The target was an FCP1 homology domain-containing protein from Sphingobacterium. Its site combined helical surface with neighbouring loops, and a 66-residue minibinder lay against it with two helices joined by a loop.

Target sequence: MIFFLDIDGVMVHANPHRSVEQATDGFYIFSSTAVETFNTIFIAEEDQIILSSSHRFRYTIAKWKKMFFDRDIRIGSLTLLDDVNQHLNHRFTRKDQVLSQIARQNILPEQMIIIDDDKSLNELPQAFKSRLVLTSSYIGLNEMDLPKLKTILNR

Starting binder sequence: MSPRARQLANPTKAYEQLLQAIQDKLAEVIAAGEQGMEANAAFVRDLMQIIKDFIAKLRRKLRAAQ

The two are predicted to dock like this:
């Protein structure tokens, strides 16, 4: 399965009333609830990550894999969501970026899942929107998301 | 419907929906009247062509499976 995975509001809560502690590697600690939820359904040997985080270009793929591993998530295949050209004055949303990636890689709806808190994703075409697990940014990924995760993944 | 034809009909419809969404994005870019509009529109037109080519491929496979 191809996972379009965000970090902010997914693996790291986006609660404005709580600071997020950094690990020794200088990146945020993941929510234990988010890690447990993700590891319930993720299969490292079969699944592929397309990292959609706004932080995705700060580190190499090898560094990202190590940072995830240190946070109890083993990833076999990691790539980065392509950057939509930003020297243009038009704002391309998360929806636009995900749809661009789907088109360029000829990804079919049944091959993919999206885990993200970005509300522009509610505007996805229905065939792809049915593959969306829209998280609460305040909490992040949690056990309440498991029923939809399991249904989409058939796990 | 044959198992192969069934496997091709849903992806074809999904990419037709994707093409419509990208066409709507082109209309949005044009209507915004932004500086660099031609470059924004060229990017979106490239996506439209990629999607059209893949739809054509899926339709050929679907016809061959019927």
């Amino acid at each position: 399965m191809i996972f379009f995975l965000d970090i902010d509001g997914v693996m790291v809560h986006a609660n404005p009333h709580r600071s997020v502690e950094q690990a020794t590697d200088g990146f945020y600690i993941f929510s234990s609830t988010a890690v447990e939820t993700f590891n319930t359904i993720f299969i490292a040997e079969e699944d592929q990550i397309i990292l959609s985080s706004s932080h995705r270009f700060r580190y190499t793929i090898a560094k990202w894999k190590k940072m995830f591993f240190d946070r109890d998530i083993r990833i076999g295949s990691l790539t980065l969501l392509d950057d939509v050209n930003q020297h243009l004055n038009h704002r391309f949303t998360r929806k636009d970026q995900v749809l661009s990636q789907i088109a360029r890689q000829n990804i079919l709806p049944e091959q993919m899942i999206i885990i993200d808190d970005d509300k522009s994703l509610n505007e996805l075409p229905q065939a792809f929107k049915s593959r969306l697990v829209l998280t609460s940014s305040y909490i992040g990924l949690n056990e309440m998301d498991l029923p939809k995760l399991k249904t989409i993944l058939n796990r | 419907m044959s198992p192969r034809a069934r496997q091709l009909a849903n992806p074809t419809k999904a990419y037709e929906q994707l093409l419509q969404a990208i066409q709507d994005k082109l209309a949005e870019v044009i209507a915004a009247g932004e500086q660099g509009m031609e470059a924004n529109a060229a990017f979106v037109r490239d996506l439209m062509q990629i999607i059209k080519d893949f739809i054509a491929k899926l339709r050929r496979k679907l016809r061959a499976a019927q």

All structures and outcomes were computed rather than measured, with each effect inferred by comparing modelled interfaces. Each variant was made by editing the running best binder, initially the starting design, and was compared with it.

The first variant changed alanine 39 to glutamine in the second helix, where the alanine grazed target Leu88. Predicted affinity was far lower, and no reliable bound arrangement emerged. A longer side chain may have been hard to accommodate beside this target loop.

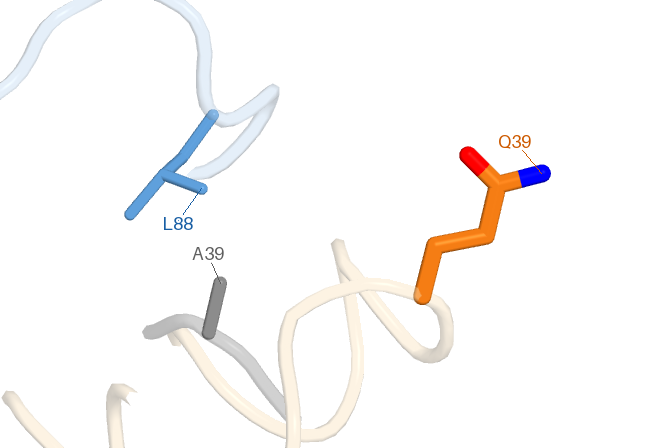
Alanine 39 to glutamine is overlaid on the earlier pose near target Leu88, with the old side chain gray, the new one orange and the target blue. Only one of the repeated predictions is pictured each time, with dashes for its possible hydrogen bonds; only those that persist from model to model count as bonds in the text.

Isoleucine 51 to leucine altered a second-helix residue that rested on target Ala103. Predicted affinity was essentially unchanged, and the edit was not kept. Leucine, similar in size and hydrophobicity, made the same contact. Elsewhere, binder Leu18 gained contact with target Phe128, while binder Gln17 lost its hydrogen bond to the backbone of target Ala127.

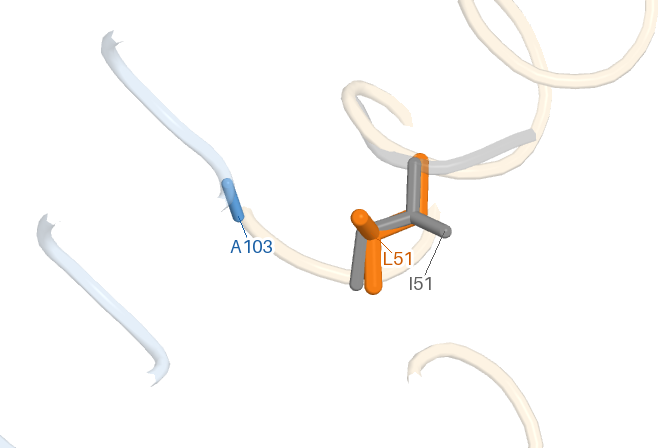
Isoleucine 51 to leucine is shown beside target Ala103.

Tyrosine 15 to phenylalanine was paired with glutamine 35 to glutamate. From the first helix, Tyr15 hydrogen-bonded to the backbone of target Ile102 and Ile107 and lay against Asn106, Ile107 and Phe128; Gln35, in the binder loop, brushed target Asn89. The pair was expected to reduce affinity greatly. The binder could not be placed reliably, possibly because phenylalanine lacked the hydrogen-bonding hydroxyl.

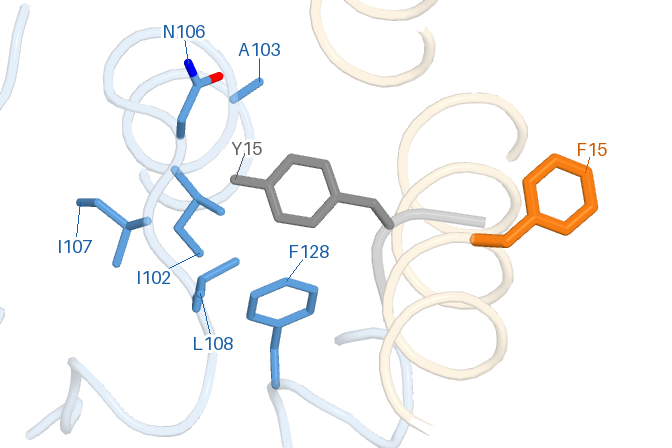
Tyrosine 15 to phenylalanine is overlaid on the earlier pose near target Ile102, Ile107 and Phe128.

Another variant combined alanine 14 to glutamate with glutamate 34 to aspartate. Ala14 sat in the first helix against target Pro109 and Phe128, and loop residue Glu34 just reached target Asn89. Predicted affinity was much lower, with no dependable model of the complex. A larger, charged residue probably suited the nonpolar patch poorly, although neither edit was tested alone.

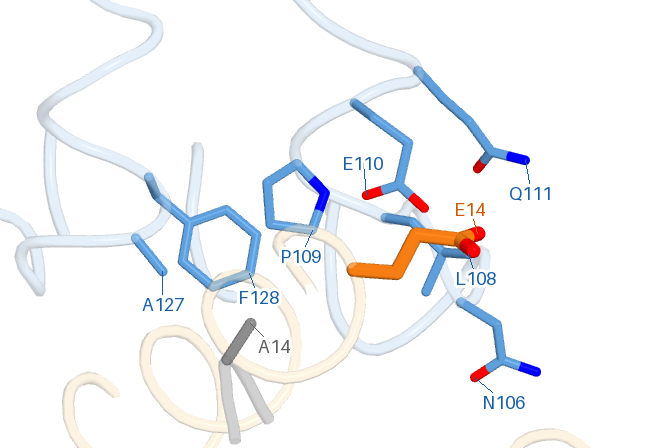
Alanine 14 to glutamate is overlaid on the earlier pose near target Pro109, Glu110 and Phe128.

Tyrosine 15 to valine and leucine 18 to phenylalanine altered the first helix, where Tyr15 bonded to the target backbone and Leu18 contacted target Leu99 and Ala103. Together they were expected to reduce affinity sharply, and the binder's position became uncertain. Lost hydrogen bonds, crowding by the new ring or both could have been responsible.

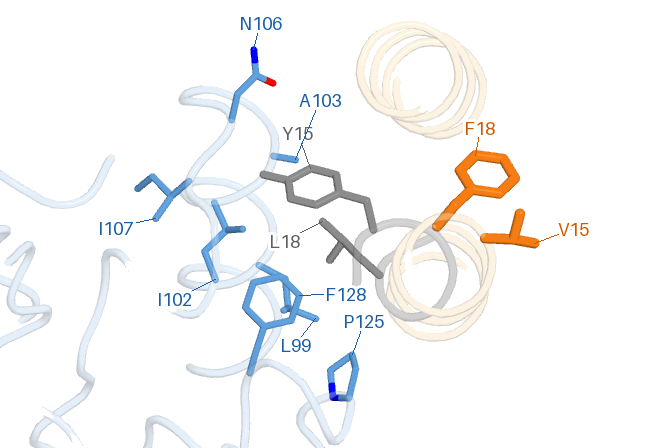
Tyrosine 15 to valine and leucine 18 to phenylalanine are overlaid on the earlier pose near target Leu99, Ile107 and Phe128.

Glutamine 17 to threonine came with glutamate 34 to asparagine. First-helix Gln17 hydrogen-bonded to the backbone of target Ala127, while Glu34 skimmed target Asn89. This variant had far lower predicted affinity and no trustworthy pose. Threonine's shorter reach and weaker preference for helices may have contributed, as may the loop edit.

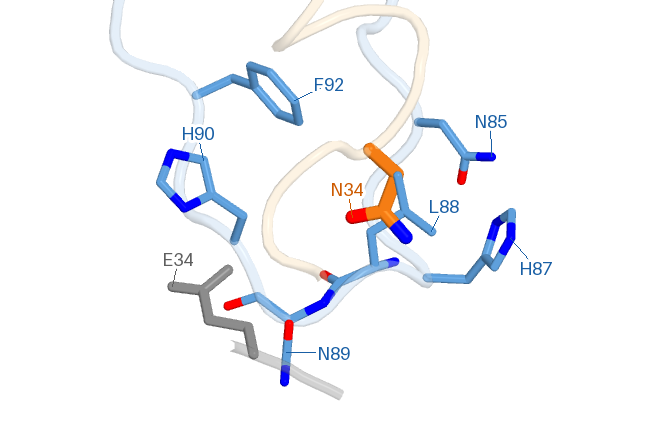
Glutamate 34 to asparagine is overlaid on the earlier pose near target Leu88, Asn89 and His90.

Tyrosine 15 to phenylalanine was next combined with glutamate 34 to aspartate, at residues that respectively bonded to the target backbone and grazed target Asn89. Predicted affinity was again much lower, and the binding geometry was unresolved. The missing hydroxyl was a plausible cause, but an effect of Asp34 could not be excluded.

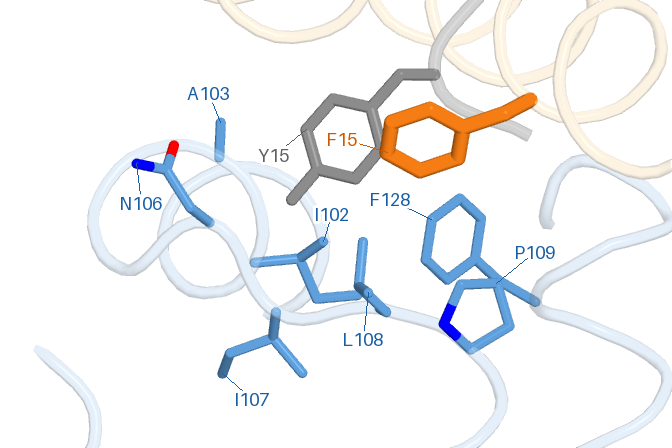
Tyrosine 15 to phenylalanine is overlaid on the earlier pose near target Ile102, Asn106 and Ile107.

Alanine 39 to methionine and phenylalanine 54 to threonine both fell in the second helix. Ala39 lightly touched target Leu88, and Phe54 lay against target Asn106 and Leu108. The combination was expected to reduce affinity greatly and gave no reliable complex. Extra bulk at position 39 may have hurt, as suspected for glutamine, and so may the loss of the aromatic ring.

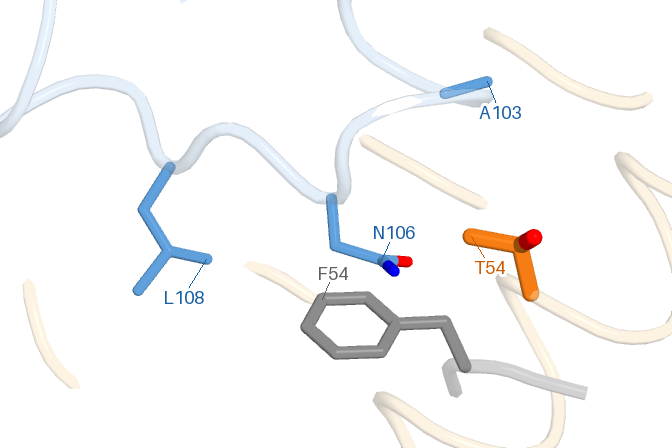
Phenylalanine 54 to threonine is shown with target Ala103, Asn106 and Leu108.

Glutamine 35 to glutamate was then paired with isoleucine 51 to threonine. Gln35 had brushed target Asn89, and Ile51 had rested on target Ala103. Predicted affinity was far higher, and this variant became the running best. Glu35 still only grazed Asn89, and Thr51 made lighter contact with Ala103, so these contacts did not explain the gain. Neither edit could be credited alone, and both were carried forward.

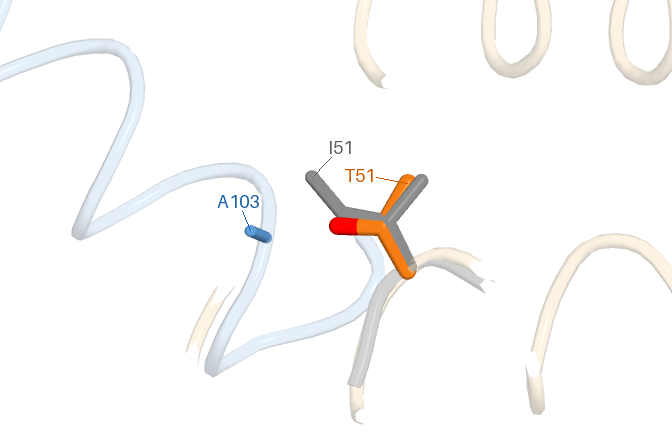
Isoleucine 51 to threonine is shown beside target Ala103.

On this background, tyrosine 15 to phenylalanine was tested alone, at the residue bonded to the backbone of target Ile102 and Ile107. The edit was expected to reduce affinity sharply, and the binder had no dependable placement. Because only the hydroxyl was removed, the result suggested that a ring here also needed a hydrogen-bonding group.

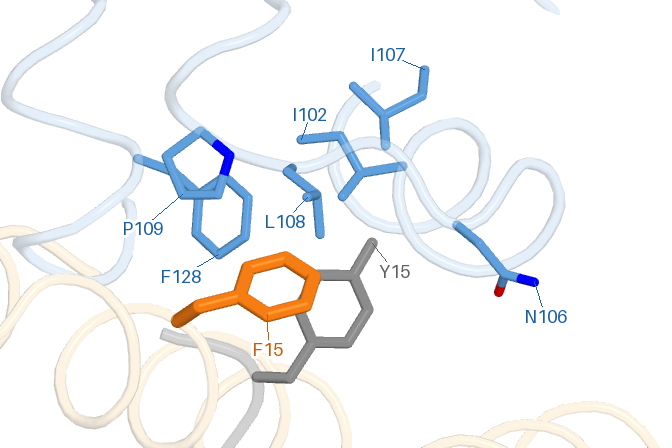
Tyrosine 15 to phenylalanine is overlaid on the earlier pose among target Ile102, Ile107 and Phe128.

Isoleucine 22 to valine shortened a first-helix residue that, in the running best, just reached target Ala103. Predicted affinity was lower. Valine made no consistent target contact, so isoleucine's extra carbon may have supported packing at the interface or within the binder.

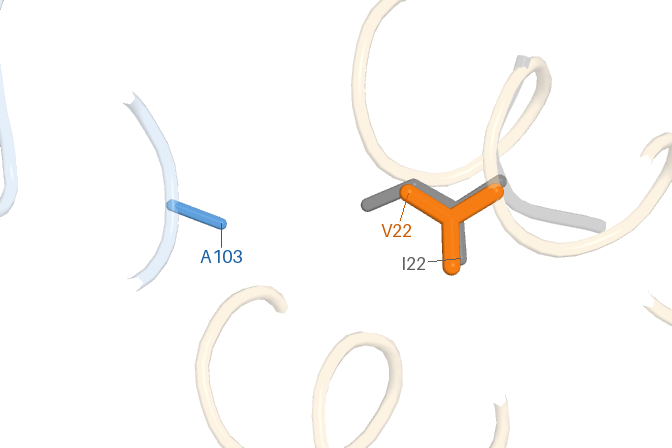
Isoleucine 22 to valine is shown near target Ala103.

Glutamate 28 to methionine accompanied glycine 36 to glutamate. First-helix Glu28 had no persistent target contact at this stage, and loop residue Gly36 skimmed target Asn89. The variant had much lower predicted affinity and could not be positioned with confidence. Glycine permits unusual backbone angles, so replacing it may have strained the loop, although the edits were not separated.

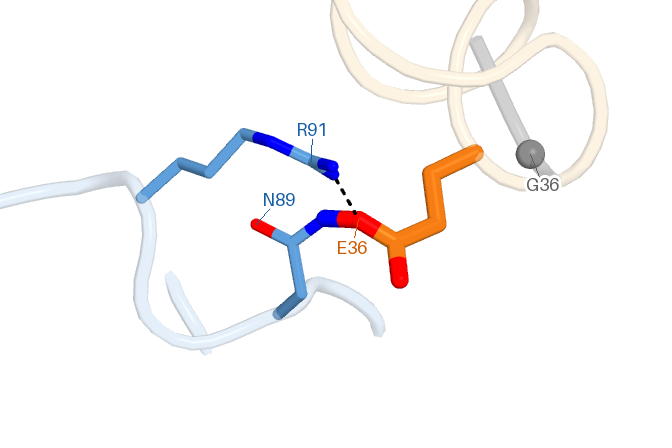
Glycine 36 to glutamate is shown with target Asn89 and Arg91.

Phenylalanine 54 to leucine replaced the ring lying against target Asn106 and Leu108. This edit was expected to reduce affinity. Leucine retained the Asn106 contact but no longer reached Leu108, suggesting that hydrophobic character without the ring's reach was insufficient.

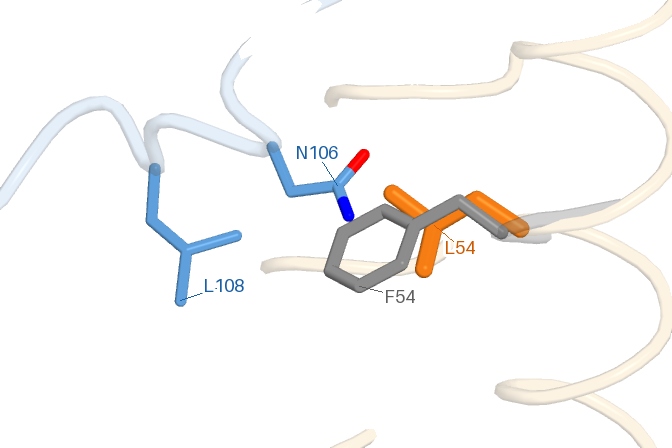
Phenylalanine 54 to leucine is shown with target Asn106 and Leu108.

Leucine 47 to alanine trimmed a second-helix residue seated on target Ser100 and Arg104. Predicted affinity was lower. Alanine only grazed target Ala103 and Arg104. That arginine gained a hydrogen bond with the backbone of binder Phe43 and a salt bridge with binder Asp46, but these apparently did not offset the lost packing.

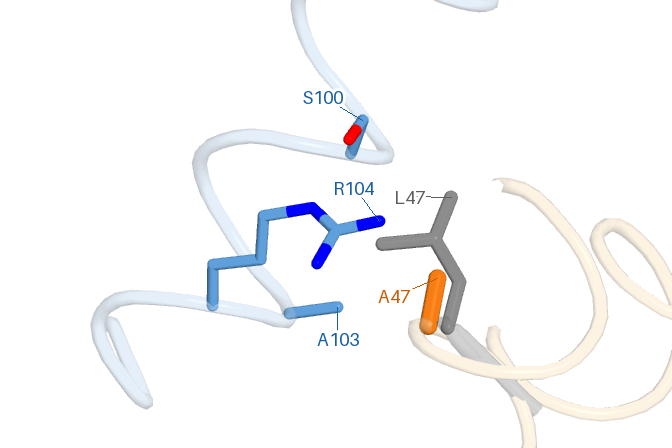
Leucine 47 to alanine is shown with target Ser100, Ala103 and Arg104.

Phenylalanine 54 to aspartate put a short, charged side chain where the ring had met target Asn106 and Leu108. The result was lower predicted affinity. Like leucine, aspartate contacted only Asn106, consistent with a contribution from nonpolar contact with Leu108.

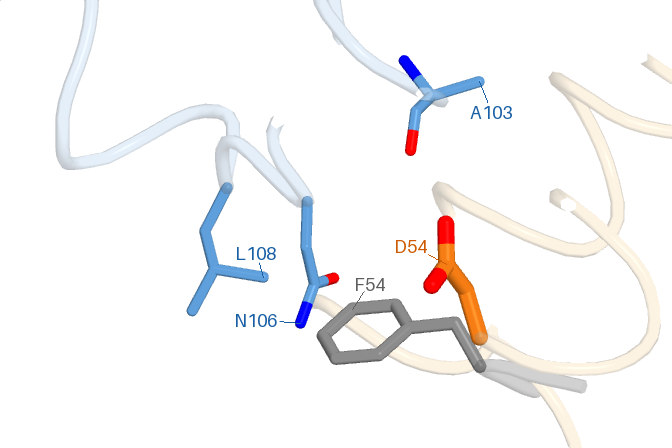
Phenylalanine 54 to aspartate is shown with target Ala103, Asn106 and Leu108.

Proline 11 to glutamine changed a first-helix residue that leaned on target Leu108. The edit was expected to enhance affinity and joined the running best. Glutamine kept the Leu108 contact and also lay against target Glu110, forming a hydrogen bond with it. This pairing of an amide with a carboxylate probably helped, even though binder Asn40 lost contact with target Phe92.

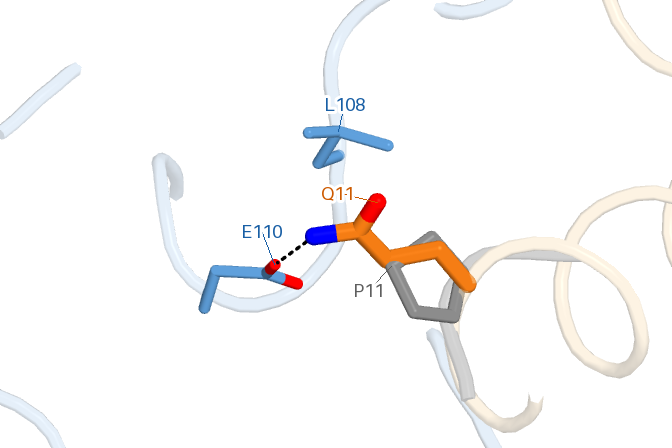
Proline 11 to glutamine is shown with target Leu108 and Glu110.

Tyrosine 15 to histidine replaced the ring that bonded to the backbone of target Ile102 and Ile107 and now touched Asn106, Ile107, Leu108 and Phe128. Predicted affinity stayed about level, and tyrosine was retained. Histidine kept only the Asn106 contact and the Ile107 hydrogen bond, while binder Lys25 and Val29 lost their contacts with target His90. The contrast with phenylalanine suggested that bonding to the backbone mattered more than broad ring packing.

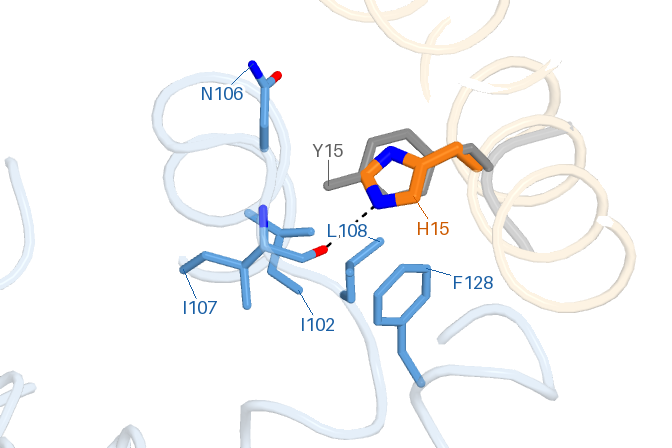
Tyrosine 15 to histidine is shown with target Ile102, Asn106, Ile107 and Phe128.

Asparagine 40 to aspartate was combined with phenylalanine 54 to glutamine. Second-helix Asn40 hydrogen-bonded to the backbone of target Asn89 and touched His90, while Phe54 met target Asn106 and Leu108. The pair was expected to leave affinity about the same and was not kept. Asp40 lay against target Leu88 and Asn89 and bonded to the backbone of Asn89 and His90, whereas Gln54 contacted only Asn106. A gain at one position may have balanced a loss at the other.

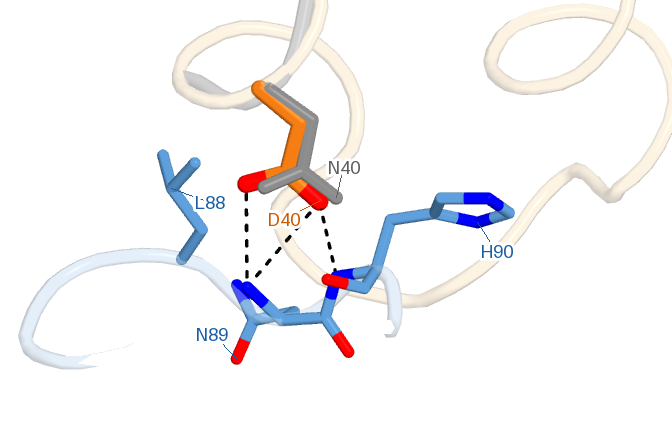
Asparagine 40 to aspartate is shown with target Leu88, Asn89 and His90.

Isoleucine 50 to aspartate altered a second-helix residue resting on target Arg104. Predicted affinity hardly changed, and isoleucine stayed. Aspartate only brushed target Ala103, Arg104 and Asn106, forming no salt bridge. Binder Asn40 and Phe43 gained contacts with target Phe92 and Ser100, respectively, while binder Val29 lost target His90, so small adjustments may have absorbed the edit.

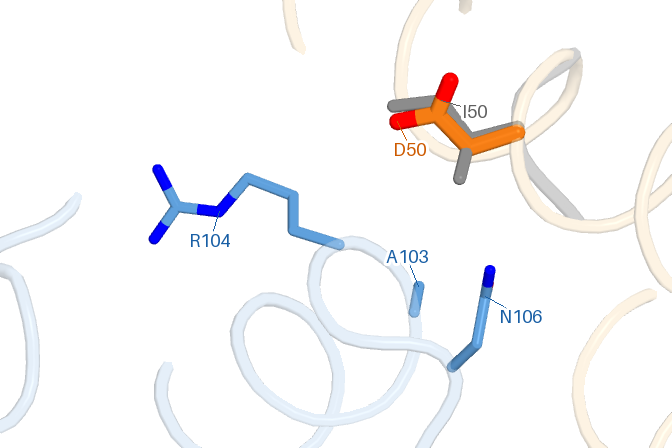
Isoleucine 50 to aspartate is shown with target Ala103, Arg104 and Asn106.

The best design overall carried proline 11 to glutamine, glutamine 35 to glutamate and isoleucine 51 to threonine. Its predicted affinity was far higher than that of the starting design, and its interface was modelled with confidence.

Final binder sequence: MSPRARQLANQTKAYEQLLQAIQDKLAEVIAAGEEGMEANAAFVRDLMQITKDFIAKLRRKLRAAQ

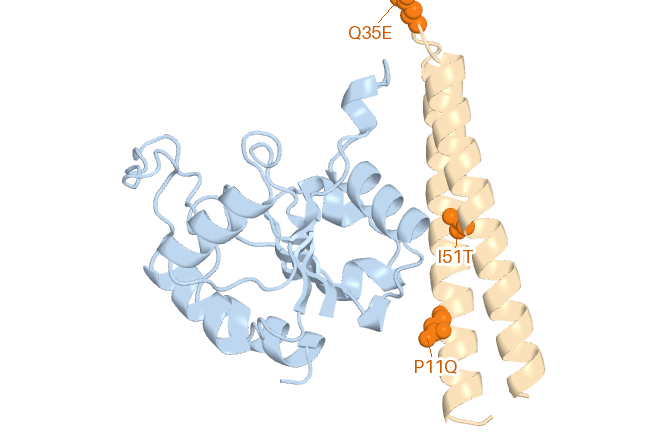
The whole final complex is shown with the target pale blue, the binder pale orange and the side chains that differ from the start as orange spheres.

On the binder's first helix, the predictions favored a hydrogen-bonding ring at position 15, either tyrosine or histidine, directed at the backbone of target Ile107. They also favored glutamine at position 11, reaching target Glu110, and isoleucine over valine at position 22. Around these, binder Ala14, Leu18 and Ala21 covered a nonpolar surface formed by target Leu99, Ala103, Pro109, Pro125 and Phe128. Binder Gln17 bonded to the backbone of target Ala127, and binder Lys25, which was never edited, formed a salt bridge with target Asp96.

On the second helix, the predictions favored large nonpolar side chains at two positions: Leu47 against target Ser100 and Arg104, and Phe54 against target Asn106 and Leu108. The unedited Phe43 and Val44 covered target Phe92, and position 50 tolerated aspartate. Thr51 and loop residue Glu35 were favored as a pair, and the binder loop and its flanks hydrogen-bonded to target Asn89 and His90 in the best design.

The predictions argued against phenylalanine at position 15, glutamine at position 39, and smaller side chains introduced alone at positions 22, 47 or 54. A charge at position 14, a ring at position 18 and the replacements tried at positions 17, 28, 34 and 36 also warranted caution, although each was disfavored only in combination with another edit.